# Substitutions in a minibinder against CutA

The target was the divalent-cation tolerance protein CutA from Caenorhabditis.

Target sequence: MSIPAVKMVLVYVTAPSKEVAMKLARTTVAESLVACANVIPGATSIYMWKGKVEEDREHVVVMKTVSSNVEELSKRVRSLHPAETPCFITLPIEKATTDFADWIIDSTKKTPDISIN

Starting binder: GEREREELRRRRAEEARERMREIRERAREASEAARREGDDPAEDAAIEVMLELVRLKNRAHGAGPEELREILEELEALAREIEEQAAEFRRRHQ

Predicted complex (target, then binder):
Amino acid sequence: MSIPAVKMVLVYVTAPSKEVAMKLARTTVAESLVACANVIPGATSIYMWKGKVEEDREHVVVMKTVSSNVEELSKRVRSLHPAETPCFITLPIEKATTDFADWIIDSTKKTPDISIN
Amino acid sequence: GEREREELRRRRAEEARERMREIRERAREASEAARREGDDPAEDAAIEVMLELVRLKNRAHGAGPEELREILEELEALAREIEEQAAEFRRRHQ
């Protein structure tokens, strides 16, 4: 029986500060919820809130993971993020190079896989 | 011989896998306890242990028996560190 194709996603989250962005990135990688996270400073977020245009400087956190982790990841992000409803959006990864896809899958396993040949 | 070297590698890899699982569980527990108390430094310290485990896991992939022995030694150091963190946490939050 072969292993079915694993669906992967890019996860886009905004954070109000470098400190929050780094906490999200470090915690989710440490807990194997994501394979990696990029913290990108310098976003200006413009949006309507309660009838007013708001502008905020934010950090973007881009994470790569498997689709099966998304629900757990979203709950963890909510627990770490100061906003009641943080920006959390997934985008399907249509393709990745084989070695990189394998790395994402291996990195999101909580049990180390160090003895398989 | 080559058979003996491969057997040693497999034994050490299994041992490393079990030890990583144990240390990860302890570190996750410590992180959650620290978060419940709002103890940011303690939570960050436990997360650092988990990040080091990720680094060691990556090193262990395809490693020979000598490198696996070195990894096992580093795992024992991490185990001592997480136990020291837990002891300090208990003193601080009694």
């Amino acid at each position: 029986m072969s292993i079915p194709a694993v669906k992967m996603v890019l996860v886009y989250v905004t954070a109000p500060s470098k400190e929050v962005a780094m906490k999200l990135a470090r915690t989710t990688v440490a807990e194997s919820l994501v394979a990696c996270a990029n913290v990108i400073p310098g976003a200006t977020s413009i949006y309507m809130w309660k009838g007013k245009v708001e502008e905020d400087r934010e950090h973007v956190v881009v994470m790569k993971t498997v689709s099966s982790n998304v629900e757990e990841l979203s709950k963890r992000v909510r627990s770490l993020h100061p906003a009641e409803t943080p920006c959390f959006i997934t985008l399907p990864i249509e393709k990745a190079t084989t070695d990189f896809a394998d790395w994402i899958i291996d990195s999101t396993k909580k049990t180390p896989d160090i003895s398989i040949n | 011989g080559e058979r003996e070297r491969e057997e040693l590698r497999r034994r050490r890899a299994e041992e490393a896998r079990e030890r990583m699982r144990e240390i990860r569980e302890r570190a996750r527990e410590a992180s959650e306890a620290a978060r419940r108390e709002g103890d940011d430094p303690a939570e960050d310290a436990a997360i650092e242990v988990m990040l080091e485990l990720v680094r060691l896991k990556n090193r262990a992939h395809g490693a020979g028996p000598e490198e696996l022995r070195e990894i096992l030694e580093e795992l024992e150091a991490l185990a001592r560190e997480i136990e020291e963190q837990a002891a300090e946490f208990r003193r601080r939050h009694q």

All structures and outcomes here came from computational predictions of the interface, and none was measured.

## p.Arg10Gln, p.Glu32Asp and p.Lys57Gln

Binder Arg10 and Glu32, in helix 1, had no stable partners, while Lys57 in helix 2 rested against target Pro112. Bottom line on this trio: poorer predicted binding than the start, which remained the working design.

The variant could not be placed reliably. Losing the lysine was a plausible cause, but its effect was not isolated.

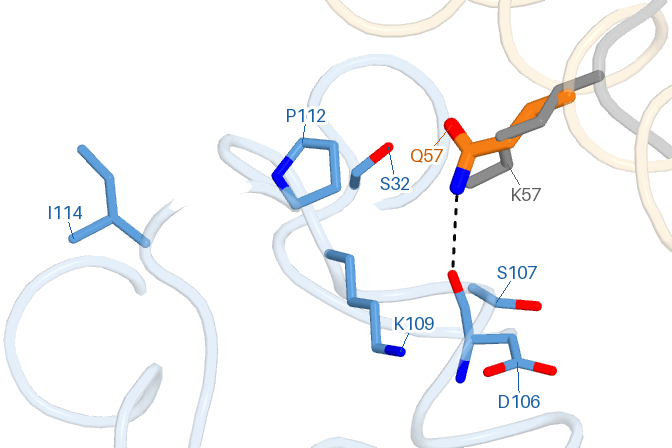
Binder p.Lys57Gln near target Ser32, Lys109 and Pro112, with the old side chain gray, the new one orange and target residues blue. The close-ups each come from a single predicted structure, whose polar contacts are dashed; the description keeps to bonds found in a majority of the models.

## p.Arg24Phe, p.Glu43Tyr and p.Asn58His

In helix 1, binder Arg24 hydrogen-bonded to the backbone of target Ala30 and Glu31 and lay against Glu31 and Lys110. In helix 2, binder Glu43 formed a salt bridge with target Lys23, and binder Asn58 had no regular partner. This variant was predicted to leave the binder better able to bind, and it became the working design.

Phe24 lay against target Glu31. Tyr43 kept contact with target Lys23 and added hydrogen bonds to Thr27 and Arg76, while binder His58 stayed unengaged. Binder Asp40 also replaced Asp44 in pairing with target Lys23. Tyrosine's combination of ring and hydroxyl may have helped, though the credit belonged to the set.

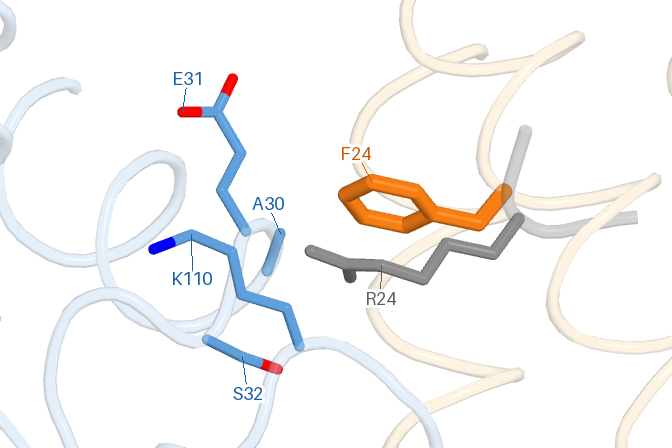
Binder p.Arg24Phe beside target Ala30, Glu31, Ser32 and Lys110.

## p.Met50Leu

Binder Met50, in helix 2, sat against target Ala30. For this variant, predicted affinity stayed about level with the working design, so methionine was retained.

Leu50 met the same alanine, suggesting that either hydrophobic side chain fitted. New hydrogen bonds from binder Lys57 and His61 to the backbone of target Ser107 and Asp113, respectively, brought no clear benefit.

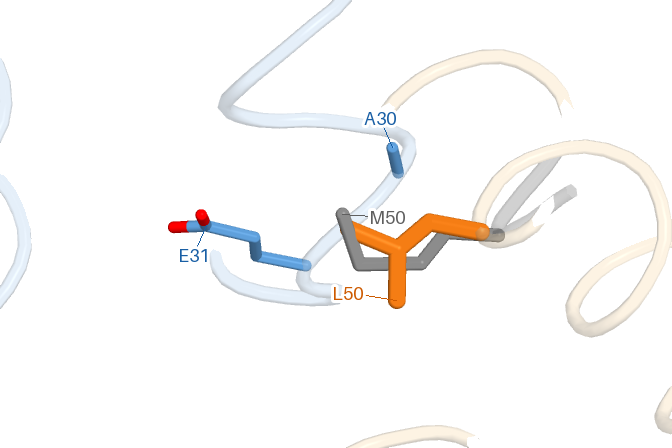
Binder p.Met50Leu beside target Ala30 and Glu31.

## p.Arg28Gln

Binder Arg28, in helix 1, had paired with target Glu31 at the start but had no stable contact in the working design. With p.Arg28Gln on the binder, computed affinity increased, and the substitution was kept.

Gln28 only grazed target Glu31, so the contacts did not explain the gain.

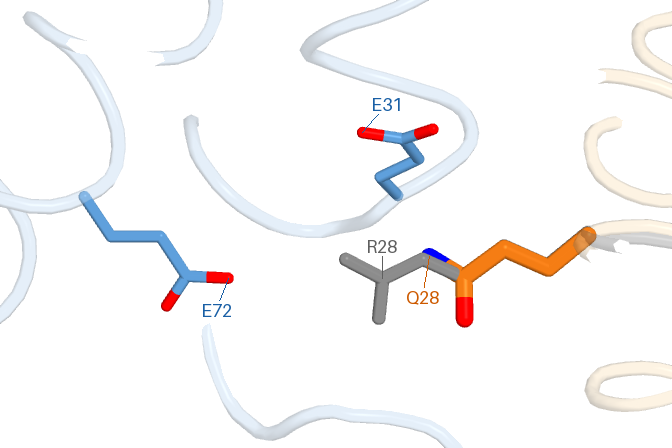
Binder p.Arg28Gln with target Glu31 and Glu72.

## p.Lys57Leu

Binder Lys57 now hydrogen-bonded to the backbone of target Lys109 and leaned on Ile114. Bottom line on p.Lys57Leu: far poorer predicted binding, so lysine stayed.

No dependable binding mode emerged. Leucine's side chain cannot donate a hydrogen bond, which probably cost the binder an anchor on the target's loop.

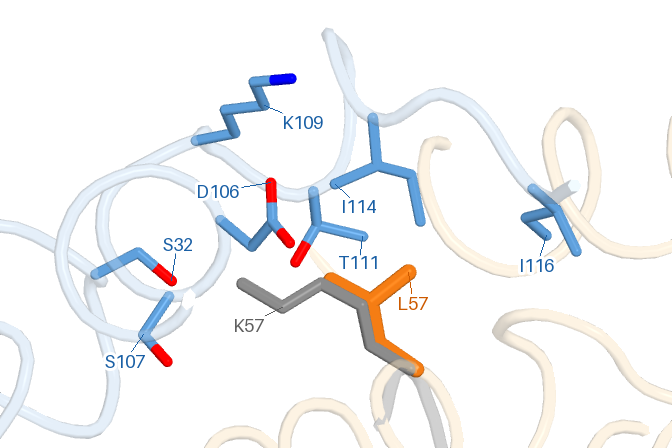
Binder p.Lys57Leu, overlaid on the earlier design's pose, near target Lys109, Thr111 and Ile114.

## p.Glu48Tyr, p.Lys57Leu and p.Ala60Trp

Along binder helix 2, Glu48 formed a salt bridge with target Arg26, Lys57 held the backbone of target Lys109, and Ala60 touched target Ile116. This variant was expected to leave the binder far less able to bind, and it was dropped.

The complex could not be modelled with confidence. Since p.Lys57Leu had done similar harm alone, little could be concluded about the aromatic substitutions.

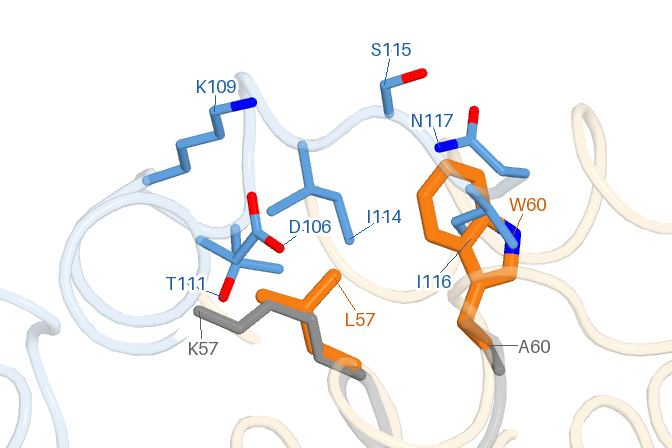
Binder p.Lys57Leu and p.Ala60Trp, overlaid on the earlier design's pose, near target Lys109, Ile114 and Ile116.

## p.Glu6Arg, p.Ala16Leu and p.His61Leu

In binder helix 1, Glu6 had no stable partner and Ala16 brushed target Ile116. His61, in binder helix 2, just reached target Asn117. For this variant, predicted affinity rose sharply, and all three substitutions were carried forward.

Arg6 hydrogen-bonded to the backbone of target Asn117. Both leucines settled against target Pro112, with Leu61 also meeting target Asp106. Binder Arg9, Arg10 and Ala13 gained contacts with target Ser115, Ile116 and Ile114, respectively, while binder Arg21, Phe24 and Leu51 lost theirs with target Pro112, Thr111 and Arg26. Nonpolar packing around the proline may have helped lay the target's tail along helix 1, but no single substitution could be credited.

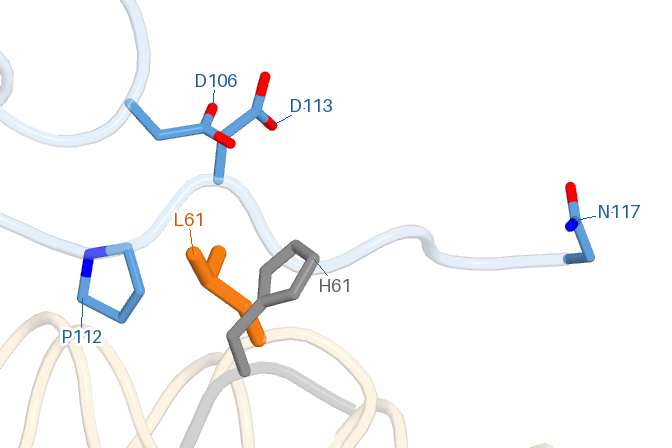
Binder p.His61Leu near target Asp106, Pro112, Asp113 and Asn117.

## p.Leu51Asp

Binder Leu51, in helix 2, covered target Val29 and Ala30. With p.Leu51Asp on the binder, modelled affinity decreased greatly, and the working design stood.

No reliable placement was found, probably because burying a carboxylate against nonpolar side chains strips away its water without offering a partner.

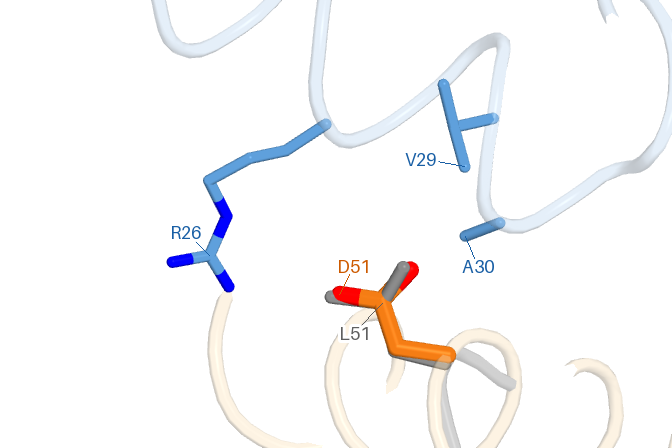
Binder p.Leu51Asp, overlaid on the earlier design's pose, beside target Arg26, Val29 and Ala30.

## p.Phe24Met

Binder Phe24 lay against target Glu31 and Lys110. Bottom line on p.Phe24Met: poorer predicted binding, so phenylalanine stayed.

Met24 only skimmed target Ala30. A broad ring seemed to cover the glutamate and lysine better than a thin, flexible chain could.

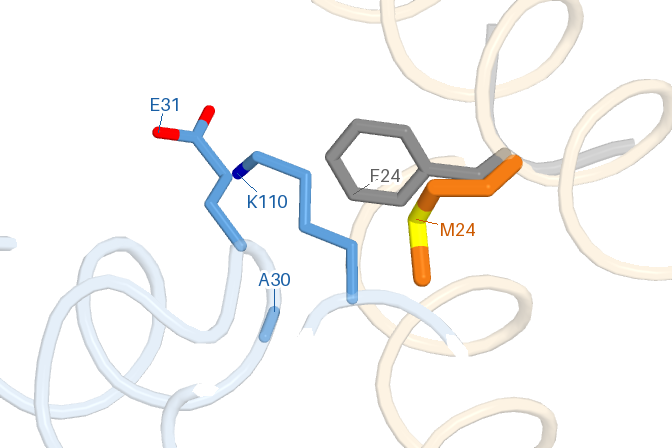
Binder p.Phe24Met beside target Ala30, Glu31 and Lys110.

## p.Arg17His

Binder Arg17, in helix 1, ran along target Thr111 and Pro112. The variant was predicted to leave the binder much less able to bind and was discarded.

His17 kept those partners, reached target Ile114 and hydrogen-bonded to the Pro112 backbone. However, binder Leu16, Phe24 and Ile47 lost contact with target Pro112, Lys110 and Ala30, respectively. The local gains apparently came at the expense of the wider fit.

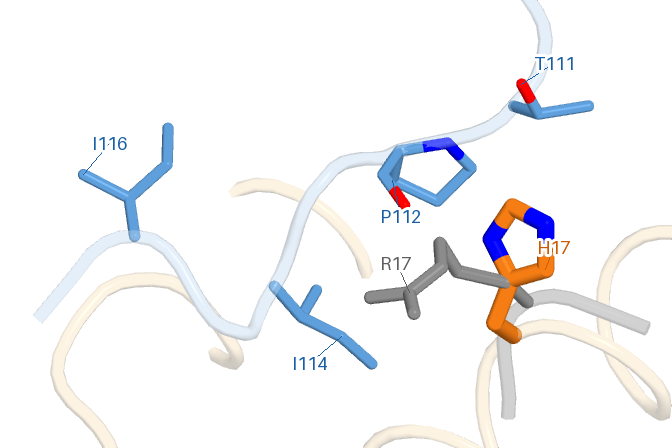
Binder p.Arg17His with target Thr111, Pro112, Ile114 and Ile116.

## p.Glu48Asp, p.Met50Val and p.Ala60Val

Binder Glu48 paired with target Arg26, Met50 covered target Ala30 and Glu31, and Ala60 met target Pro112 and Ile114. For this variant, computed affinity fell steeply, and nothing was kept.

Its binding mode was uncertain. Aspartate has less reach than glutamate, and both it and valine are relatively poor helix formers, so helix 2 may have suffered in several ways.

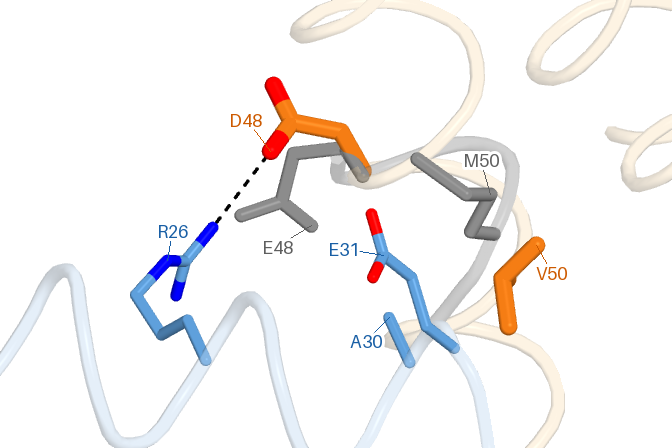
Binder p.Met50Val and p.Glu48Asp with target Arg26, Ala30 and Glu31.

## p.Leu16Val, p.Met20His and p.Lys57Leu

Binder Leu16 and Met20, in helix 1, both touched target Pro112. Binder Lys57 by now hydrogen-bonded to target Ser32 and the backbone of Ser107 and Lys109, while lying along Thr111 and Pro112. With these substitutions on the binder, predicted affinity decreased greatly, and the working design was unchanged.

The binder shifted position. Val16 met target Ile114, His20 grazed target Lys110, and Leu57 touched target Pro112 and Ile114 without the lysine's hydrogen bonds. Binder Arg9 and Arg10 released the target's tail. The result fitted the earlier cost of p.Lys57Leu, though the other substitutions could have contributed.

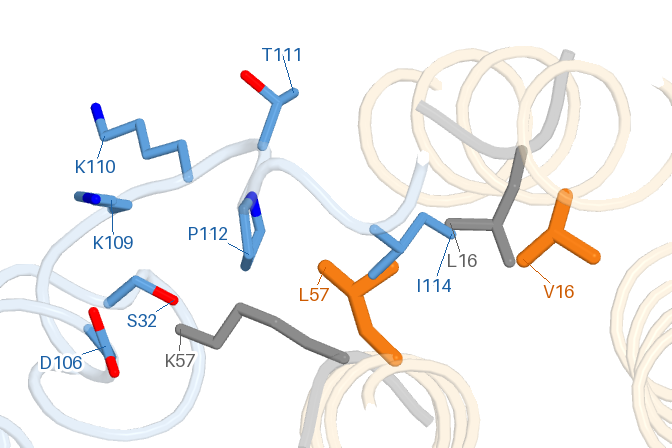
Binder p.Lys57Leu and p.Leu16Val near target Ser32, Lys109, Pro112 and Ile114.

## p.Leu61Lys

Binder Leu61 rested against target Asp106 and Pro112. Bottom line on p.Leu61Lys: poorer modelled binding, so leucine remained.

Lys61 formed a salt bridge with target Asp106 but left Pro112, and binder Arg9, Arg10 and Leu16 lost their contacts with the tail. An ion pair seemed a poor trade for covering the proline.

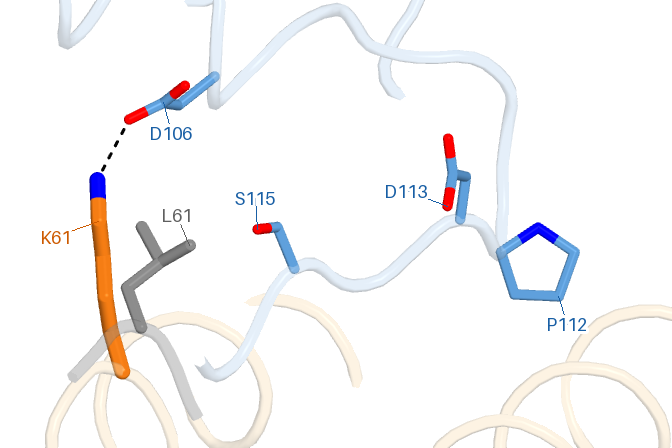
Binder p.Leu61Lys near target Asp106, Pro112, Asp113 and Ser115.

## p.Met20Ala, p.Tyr43Leu and p.His58Gln

Binder Met20 touched target Pro112, and Tyr43 engaged target Lys23, Thr27 and Arg76. Binder His58 now lay against target Trp103 and hydrogen-bonded to Ser107. This variant was expected to leave the binder far less able to bind, and it was set aside.

No trustworthy complex was obtained. Lost packing and the missing tyrosine hydroxyl were plausible causes that could not be separated.

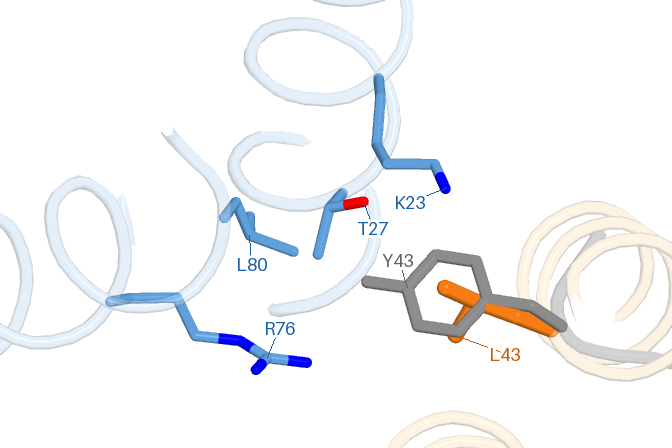
Binder p.Tyr43Leu with target Lys23, Thr27, Arg76 and Leu80.

## p.Ile47Leu

Binder Ile47, in helix 2, sat against target Arg26, Thr27 and Ala30. For this variant, predicted affinity stayed roughly level, and isoleucine was retained.

Leu47 met the same residues, although binder Leu51 lost touch with target Val29. The site appeared to accept either branching pattern.

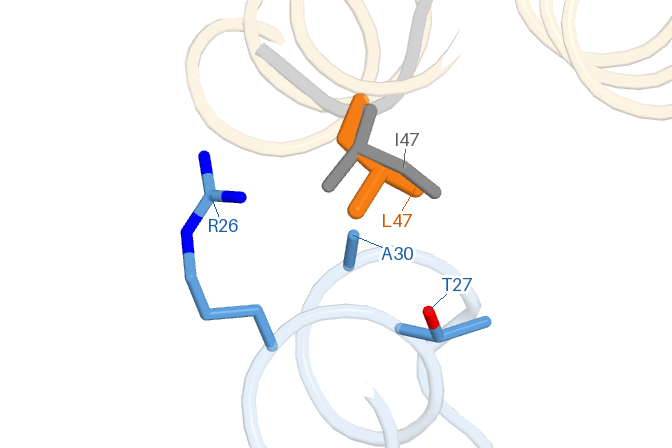
Binder p.Ile47Leu beside target Arg26, Thr27 and Ala30.

## p.Lys57Phe

Binder Lys57 still linked target Ser32 with the backbone of Ser107 and Lys109. With p.Lys57Phe on the binder, computed affinity decreased sharply, so lysine stayed.

The variant had no convincing placement. A bulky ring lacking a hydrogen-bond donor probably suited this polar site poorly.

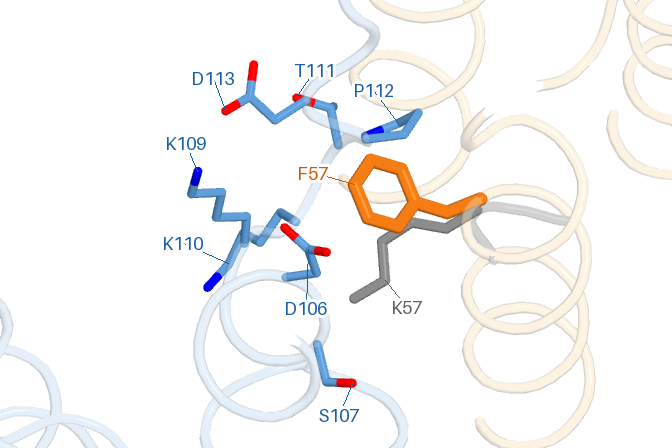
Binder p.Lys57Phe, overlaid on the earlier design's pose, near target Ser107, Lys109 and Pro112.

## p.Arg21Leu

Binder Arg21, in helix 1, only brushed target Thr111. Bottom line on p.Arg21Leu: improved predicted binding, and it joined the working design.

Leu21 made glancing contact with target Lys110 and Thr111, while binder Asp40 lost its salt bridge to target Lys23. These contacts did not explain the gain, though removing a positive charge near target Lys110 may have helped.

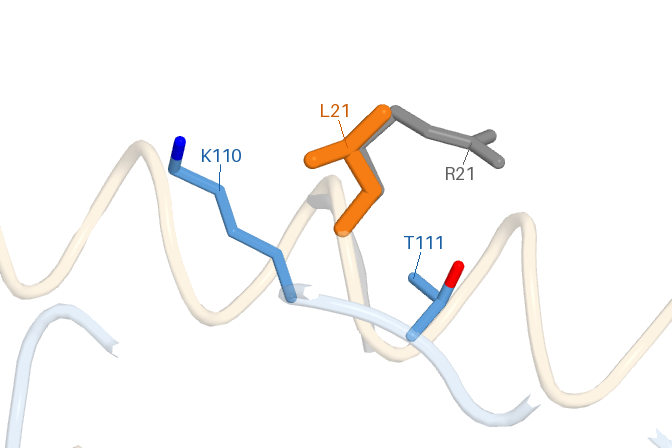
Binder p.Arg21Leu beside target Lys110 and Thr111.

## The final design and what the predictions favored

The best design carried p.Glu6Arg, p.Ala16Leu, p.Arg21Leu, p.Arg24Phe, p.Arg28Gln, p.Glu43Tyr, p.Asn58His and p.His61Leu. It was predicted to bind far better than the start, with a confidently modelled interface.

Final binder: GERERRELRRRRAEELRERMLEIFERAQEASEAARREGDDPAYDAAIEVMLELVRLKHRALGAGPEELREILEELEALAREIEEQAAEFRRRHQ

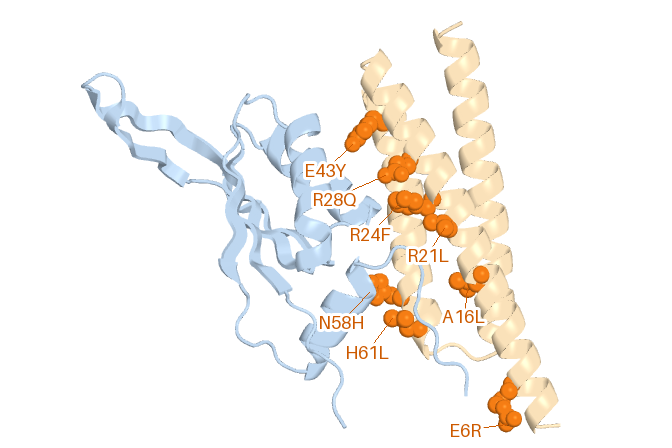
The whole final complex, with the target pale blue, the binder pale orange and side chains that differ from the start as orange spheres.

The predictions favored a binder that held both the target's Lys23 to Glu31 helix and its tail. Against the helix, that meant hydrophobic binder residues: isoleucine or leucine at 47, methionine or leucine at 50, leucine at 51, and phenylalanine over methionine at 24. Binder Tyr43 and Glu48 added polar links to target Thr27 and Arg26, although neither was tested alone.

Along the tail, the favored arrangement surrounded target Pro112 with binder Leu16, Arg17, Met20, Ala60 and Leu61, while binder Lys57 donated hydrogen bonds to target Ser32 and the nearby backbone. At the fringe, binder Leu21 and Gln28 were preferred to arginines.

The predictions argued most consistently against replacing binder Lys57, since every variant lacking it fared worse. They also disfavored aspartate at binder position 51, histidine at 17 and lysine at 61, even though the latter two made attractive new contacts of their own.